# Mutating a minibinder against a CBS domain protein

The starting design is a 67-residue minibinder that lays a short strand and its flanking loops alongside its target, a CBS domain-containing protein from Gammaproteobacteria. Nothing here has been tested at the bench: the structures and all effects on binding are computer predictions.

Target sequence: MHDIPIDHVMTPDPATVSPQSSAAEARRLLDSNVINHLPVVEDGRLVGILSSSDFLKLHLLDGKLPIFADATVSQIMETKVIVLRETSTLLDAAEKLSIGGFHALPVVDRKKRLVGMVTSSDLIGELVSRLDGQRAG

Starting design: MSRRRRRKIRAVRRLIRRAEAMHAAGAKSPYEPEDEDGINYLYTGPDAFPRAIRDAKERLARLEAQQ

Folding the sequences together gives this model.
């Protein structure tokens, strides 16, 4: 059985935000990256995740409740997070992403520190690379 | 299907008991409950155990309502 370790495919040291950061700062980071999810990290440890839909909820309420104009990441982040472990494989990532509804998975170590992110684009890129390597044969 | 669902019900009940015991013993976040379906959920924040227990009880209720 040939399993590709997740650290060969993941994006190490991904862009993150602090739970104390403003929602506006987090929005800028999501907009400037080609991803829909942003890990939230405190002292190196994964404490949540943000998605583009979390900001949609804030947008719907922003015109009616001024307190959301000053929202912090911790107030809108998801704290039930689907994760991979650093011992995971490419197949493990593919299986989880194939369930649907998710395009990115944080990778954590045994102390729940963030070590990377895996996206559907990462998986597709790895597949393309492996297929191109086989075409010459 | 009913055999697979009965096994899930027992597994979820066991998870709830284990999480409640850990919480009562003072365990803190983060919490990653065991899941037989292979999905690794990580609960963070100061109420990680109460939230995980609530979610598991809701899942149990859905499984029991389906028979």
């Amino acid at each position: 059985m040939h399993d590709i370790p997740i650290d060969h495919v993941m994006t190490p040291d991904p862009a993150t935000v602090s739970p104390q950061s403003s929602a506006a700062e987090a929005r800028r980071l999501l907009d400037s990256n080609v991803i829909n999810h942003l890990p939230v990290v405190e002292d190196g440890r994964l404490v949540g995740i943000l998605s583009s839909s979390d900001f949609l909820k804030l947008h719907l309420l922003d015109g009616k409740l001024p307190i959301f104009a000053d929202a912090t990441v911790s107030q809108i982040m998801e704290t039930k997070v689907i994760v991979l472990r650093e011992t995971s494989t490419l197949l493990d990532a593919a299986e989880k992403l194939s369930i649907g509804g998710f395009h990115a998975l944080p990778v954590v170590d045994r102390k729940k520190r963030l070590v990377g992110m895996v996206t559907s684009s990462d998986l597709i890129g790895e597949l393309v690379s492996r297929l191109d390597g086989q075409r010459a044969g | 299907m009913s055999r697979r669902r009965r096994r899930k019900i027992r597994a979820v009940r066991r998870l709830i008991r284990r999480a409640e015991a850990m919480h009562a013993a003072g365990a803190k976040s983060p919490y990653e409950p065991e899941d037989e379906d292979g999905i690794n959920y990580l609960y963070t924040g100061p109420d990680a155990f109460p939230r995980a227990i609530r979610d598991a009880k809701e899942r149990l209720a859905r499984l029991e309502a389906q028979q």

Binder residues Asn40, Leu42 and Thr44 form backbone hydrogen bonds with target Val83, Val81 and Thr79, respectively. Binder Tyr41 packs against target Lys80 and Ile82, and binder Pro30 against target Lys112.

Each round mutates the binder and compares the variant with the parent sequence, the best design so far.

## Round 1: threonine in place of Val12

Val12, in the first helix, makes no steady target contact. Is the variant better, worse or equivalent?

Result: Equivalent, by prediction, so the parent sequence stays. Threonine also makes no steady contact, and its similar shape probably disturbs little.

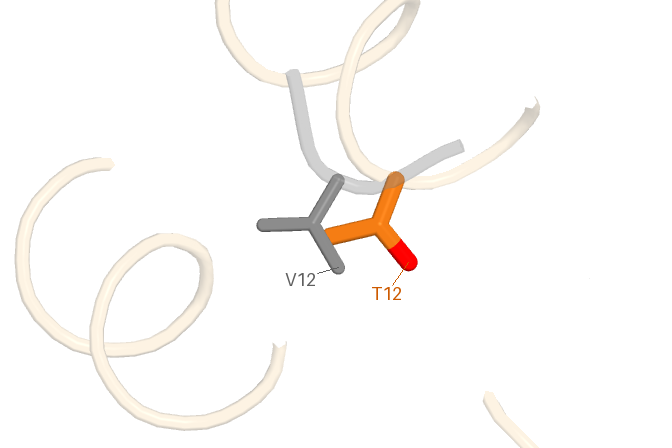
Threonine in place of Val12, with old side chains gray, new ones orange and target residues blue, though none is near enough to draw here. Only one of the repeated predictions is pictured each time, with dashes for its possible hydrogen bonds; only those that persist from model to model count as bonds in the text.

## Round 2: lysine in place of Glu32, glutamine in place of Asp55

Loop residue Glu32 forms salt bridges with target Arg85 and Lys112; Asp55, in the second helix, forms one with target Lys80. Do these mutations affect binding?

Result: They seem to: predicted binding weakens sharply, with no reliable placement on the target. Lysine may be repelled by its positive neighbors, and glutamine cannot form a salt bridge. Either could be responsible.

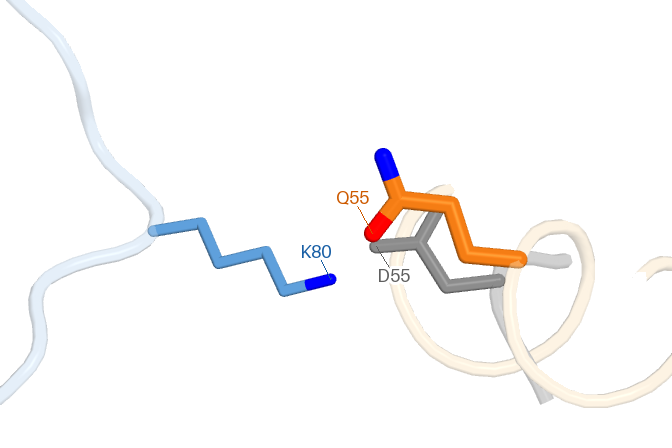
Glutamine in place of Asp55, overlaid on the parent's pose beside target Lys80.

## Round 3: aspartate in place of Gly38, isoleucine in place of Thr44

Both sit in loops. Gly38's backbone hydrogen-bonds to target Lys96. Thr44 packs against target Val47 and bonds to the backbones of Val47 and Thr79. Does the variant bind better?

Result: No, it is predicted to bind far worse, and its position becomes uncertain. Losing glycine's flexibility or threonine's hydroxyl could explain this.

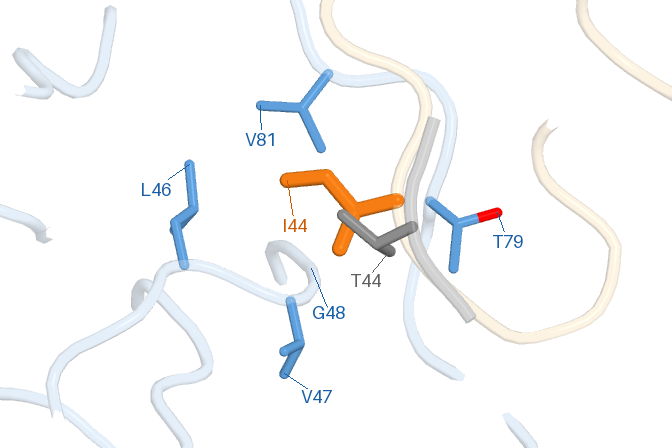
Isoleucine in place of Thr44, near target Val47 and Thr79.

## Round 4: threonine in place of Glu32, arginine in place of Thr44

Glu32 pairs with target Arg85 and Lys112, while Thr44 meets target Val47 and Thr79. Better, worse or equivalent?

Result: A far worse binder, by prediction, with no convincing docking. Arginine may be too long for threonine's niche, though the other mutation could contribute.

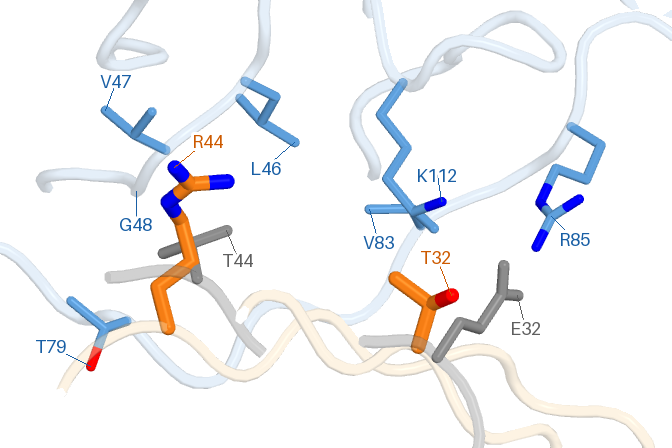
Arginine in place of Thr44 and threonine in place of Glu32, with target Val47, Thr79, Arg85 and Lys112.

## Round 5: glutamate in place of Thr44

Thr44 hydrogen-bonds to the backbone of target Val47 and Thr79. Does this mutation alone affect binding?

Result: It seems to: modelled binding weakens greatly, and the arrangement becomes unclear. A small hydroxyl-bearing side chain probably fits against the target's backbone where a longer, charged one cannot.

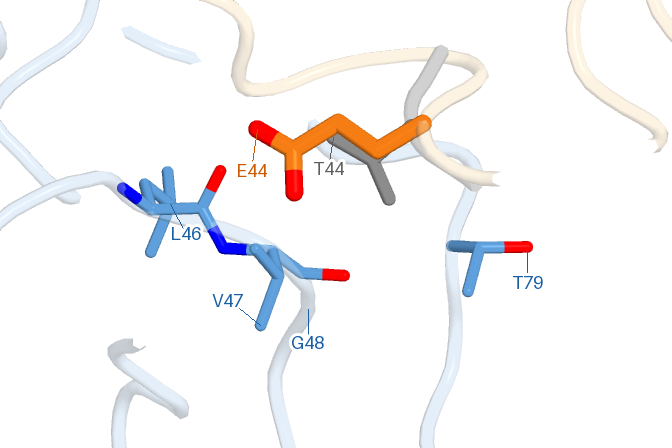
Glutamate in place of Thr44, overlaid on the parent's pose near target Val47 and Thr79.

## Round 6: asparagine in place of Tyr43, tryptophan in place of Arg51

Strand residue Tyr43 packs against and hydrogen-bonds to target Lys80. Arg51, in the second helix, hydrogen-bonds to target Thr79. Does binding improve?

Result: No, expected binding falls steeply, leaving no dependable complex. Asparagine may cover Lys80 poorly, or tryptophan may be too bulky.

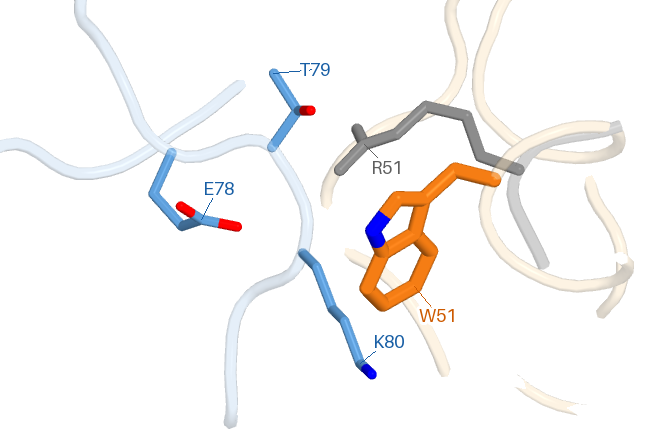
Tryptophan in place of Arg51, overlaid on the parent's pose near target Thr79 and Lys80.

## Round 7: tryptophan in place of Gly38

Gly38 reaches target Lys96 through its backbone. Is the variant better, worse or equivalent?

Result: Much worse, as computed, and it cannot be placed with confidence. The loop may need a bend that glycine, having no side chain, adopts most easily.

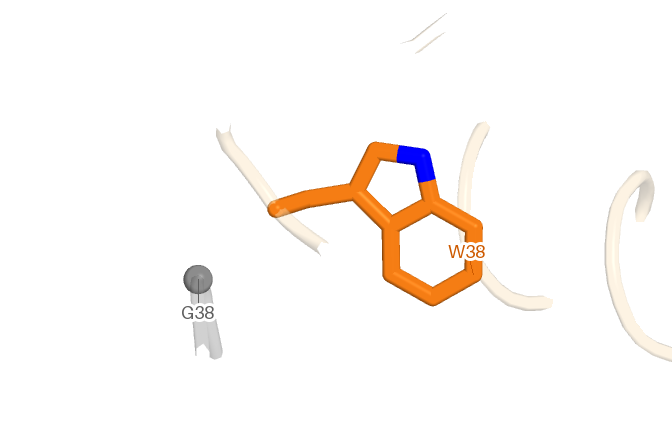
Tryptophan in place of Gly38, with no target residue near enough to draw.

## Round 8: threonine in place of Tyr43

Tyr43 lies against target Lys80 and hydrogen-bonds to it. Does this mutation affect binding?

Result: Apparently so: predicted binding weakens greatly, with no trustworthy pose. Threonine keeps a hydroxyl but lacks the ring, which probably supports lysine's long side chain.

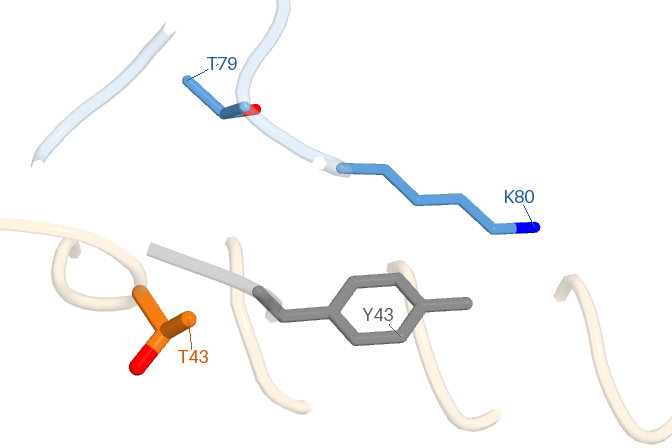
Threonine in place of Tyr43, overlaid on the parent's pose near target Thr79 and Lys80.

## Round 9: alanine in place of Gly38, methionine in place of Leu42

Gly38 bonds to target Lys96. Strand residue Leu42 pairs with the backbone of target Val81 and packs against Val83 and Lys112. Does the variant bind better?

Result: No, it is modelled as binding far worse, without a clear position. Alanine may strain the loop, or flexible methionine may pack less snugly.

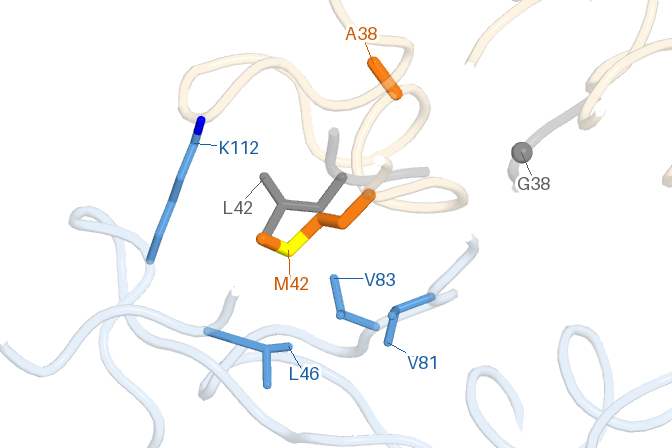
Methionine in place of Leu42 and alanine in place of Gly38, with target Val81, Val83 and Lys112.

## Round 10: asparagine in place of Gly38, histidine in place of Asp55

Gly38 hydrogen-bonds to target Lys96, and Asp55 forms a salt bridge with target Lys80. Better, worse or equivalent?

Result: Far worse, by prediction, with the docking in doubt. Losing either the glycine or the negative charge could account for it.

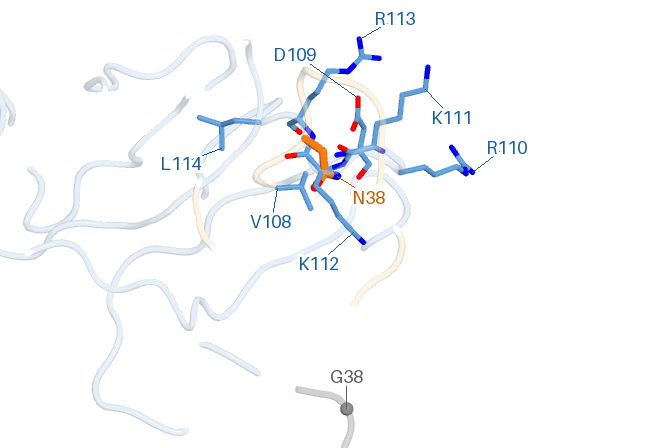
Asparagine in place of Gly38, overlaid on the parent's pose near target Val108 through Leu114.

## Round 11: methionine in place of Arg51

Arg51 hydrogen-bonds to target Thr79. Does this mutation affect binding?

Result: It seems to: computed binding weakens sharply, and no reliable complex emerges. Methionine perhaps gives up a polar contact without supplying useful packing in return.

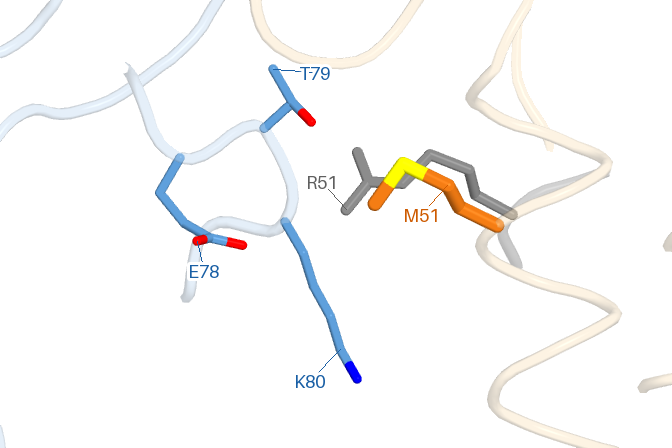
Methionine in place of Arg51, overlaid on the parent's pose near target Thr79 and Lys80.

## Round 12: serine in place of Asn40, isoleucine in place of Tyr43

Loop residue Asn40 packs against target Val83 and pairs with its backbone; Tyr43 contacts target Lys80. Does binding improve?

Result: No, predicted binding is far worse, and the placement is uncertain. Losing the ring may suffice, as round 8 suggests, so serine's effect is unknown.

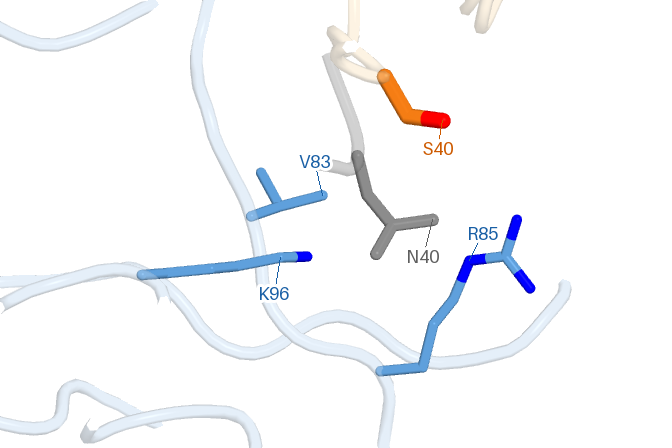
Serine in place of Asn40, near target Val83, Arg85 and Lys96.

## Round 13: methionine in place of Glu32, tyrosine in place of Arg51

Glu32 forms salt bridges with target Arg85 and Lys112, and Arg51 bonds to target Thr79. Better, worse or equivalent?

Result: A better binder, by prediction, and the new parent sequence. Met32 packs against target Val108 and Tyr51 against target Lys80. Binder Ile39 loses contact with target Ile82 and Ile99, and Tyr43 loses its hydrogen bond to Lys80. The new packing apparently outweighs the losses, though neither mutation can be credited alone.

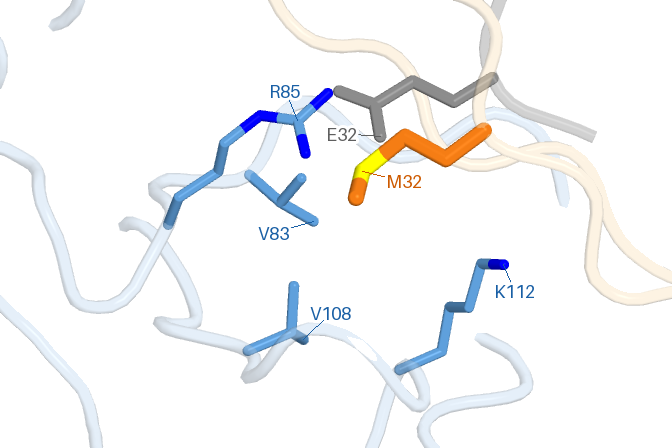
Methionine in place of Glu32, among target Val83, Arg85, Val108 and Lys112.

## Round 14: serine in place of Gly38, aspartate in place of Asn40

Gly38 bonds to target Lys96. Asn40 contacts target Val83 and now also hydrogen-bonds to target Arg85. Do these mutations affect binding?

Result: They seem to: expected binding weakens greatly, with no convincing pose. Aspartate might attract Arg85, but its own effect is hidden because the possibly essential glycine goes too.

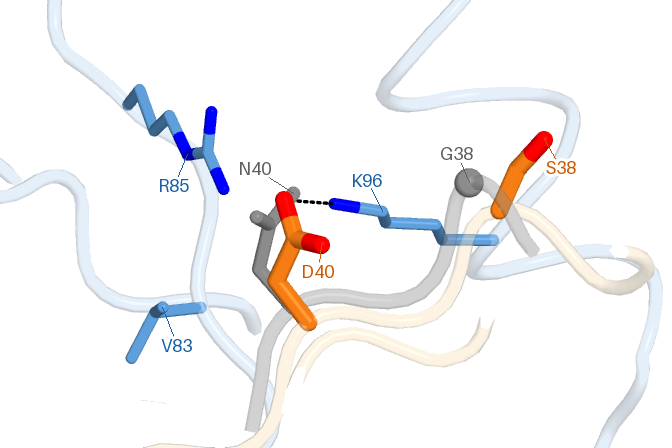
Aspartate in place of Asn40 and serine in place of Gly38, with target Val83, Arg85 and Lys96.

## Round 15: glutamine in place of Asn40, phenylalanine in place of Tyr43

Asn40 contacts target Val83 and Arg85, while Tyr43 packs against target Lys80. Does the variant bind better?

Result: Yes, predicted binding goes up, and both mutations enter the parent sequence. Gln40 keeps the Val83 contacts but not the Arg85 bond, and Phe43 still covers Lys80. Binder Met32 and Asp55 gain packing against target Lys112 and Lys80, respectively, while Gly38 loses its bond to Lys96. The ring at 43 seems to matter more than the hydroxyl, but which mutation brings the gain is unresolved.

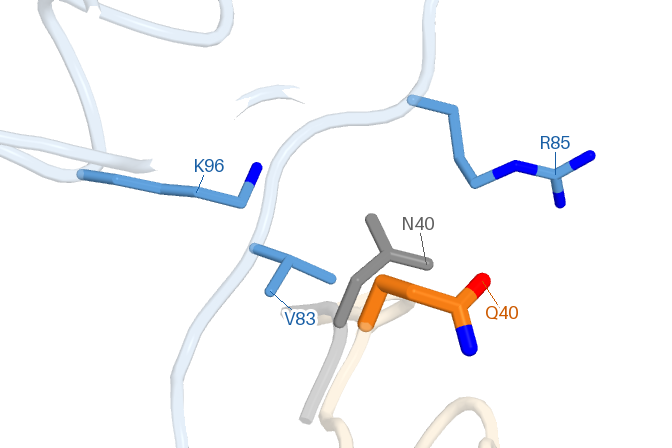
Glutamine in place of Asn40, near target Val83, Arg85 and Lys96.

## Round 16: valine in place of Ile39

In this parent, loop residue Ile39 again packs against target Ile82. Better, worse or equivalent?

Result: Much worse, as modelled, with no dependable placement. Valine is one carbon smaller and may fall short of this hydrophobic patch.

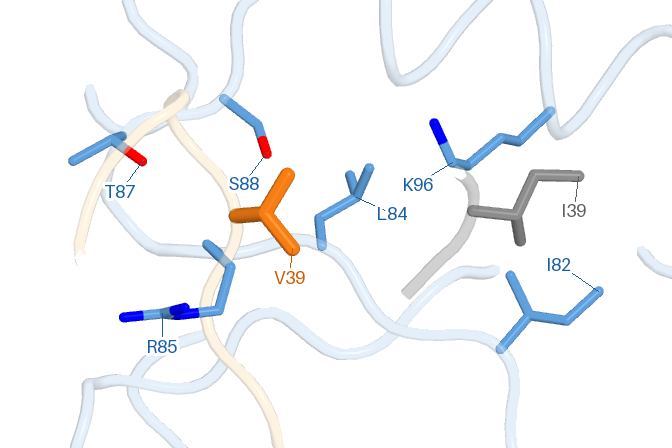
Valine in place of Ile39, overlaid on the parent's pose near target Ile82 and Lys96.

## Round 17: glycine in place of Ser29

Loop residue Ser29 makes no steady target contact. Does this mutation affect binding?

Result: It seems to: predicted binding improves, and Gly29 joins the parent sequence. Glycine makes no steady contact either, but Met32 regains packing against target Val108. A more flexible loop may let the methionine settle.

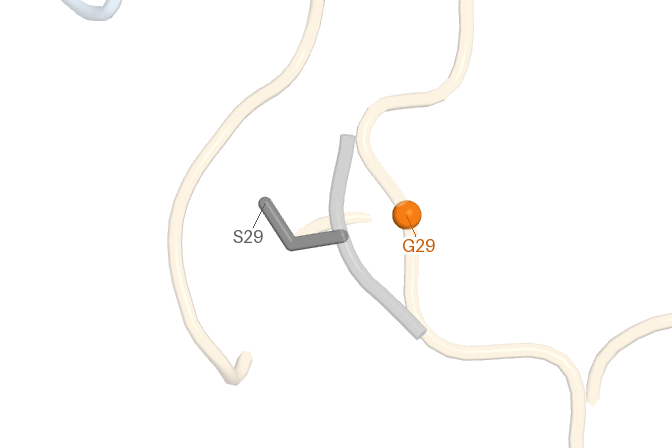
Glycine in place of Ser29, with no target residue near enough to draw.

## Round 18: alanine in place of Glu36

Loop residue Glu36 has no lasting contact with the target. Does binding improve?

Result: No, computed binding is far worse. Alanine has no lasting contact either, and Met32 loses its packing against target Lys112. Glu36 may help shape the loop or complement the target's nearby positive charges.

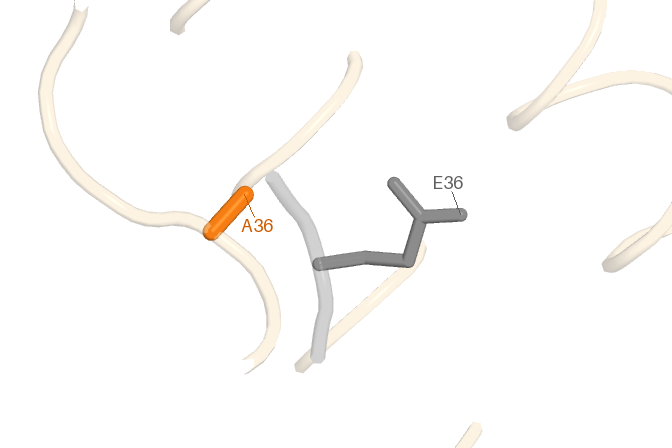
Alanine in place of Glu36, with no target residue near enough to draw.

## Round 19: arginine in place of Ala11, alanine in place of Glu36

Neither Ala11, in the first helix, nor Glu36 steadily touches the target. Better, worse or equivalent?

Result: Far worse, by prediction, so the parent sequence stays. Neither replacement makes steady contact, and the contacts do not explain the drop. Losing Glu36 probably suffices, as in round 18.

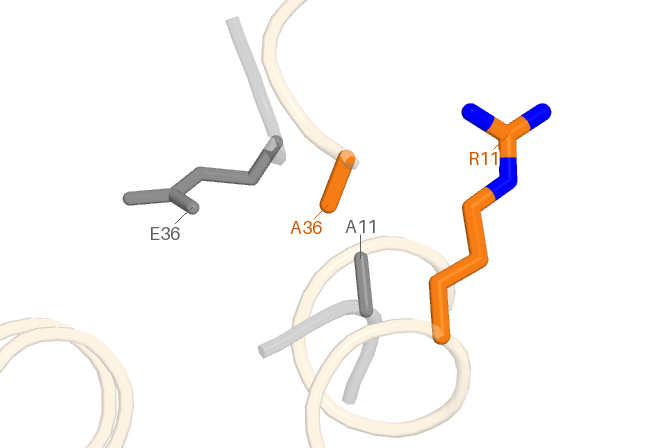
Arginine in place of Ala11 and alanine in place of Glu36, with no target residue near enough to draw.

## The final design

The best design comes from round 17 and carries Gly29, Met32, Gln40, Phe43 and Tyr51. It is predicted to bind far better than the start, with a confidently modelled interface.

Final sequence: MSRRRRRKIRAVRRLIRRAEAMHAAGAKGPYMPEDEDGIQYLFTGPDAFPYAIRDAKERLARLEAQQ

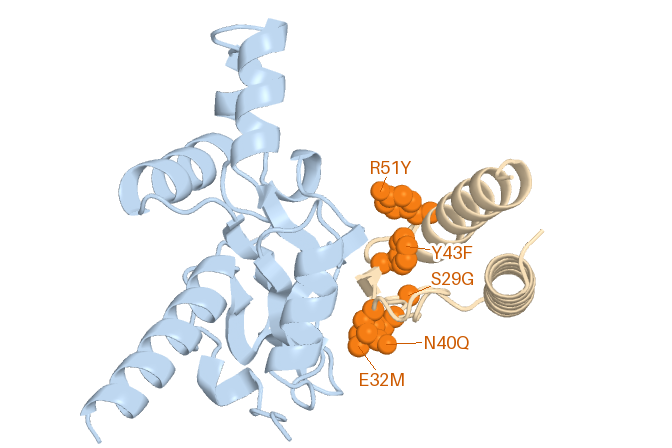
The final complex, with the target pale blue, the binder pale orange and side chains that differ from the start as orange spheres.

## What this target wants

The predictions favor a binder whose residues 40 to 44 pair with the backbone of target Thr79, Val81 and Val83. Small, hydroxyl-bearing Thr44 anchors one end at target Val47. At the other, Gln40 packs against Val83 and, in the final model, hydrogen-bonds to Arg85.

They favor aromatic rings at binder positions 41, 43 and 51 around target Lys80, with Asp55 supplying a negative charge. They also favor hydrophobic packing: Ile39 against target Ile82 and Ile99; Leu42 against target Leu46, Val83 and Lys112; Pro30 against Lys112; and Met32 among target Val83, Arg85, Val108 and Lys112. In the binder's loop, they favor Gly29, Glu36 and Gly38, although none steadily touches the target in the final model.

The predictions argue against losing the ring at 43, shortening Ile39, putting methionine at 51, or replacing Glu36, Gly38 or Thr44. Evidence against changing Leu42 or Asp55 is weaker, since both are mutated only in pairs.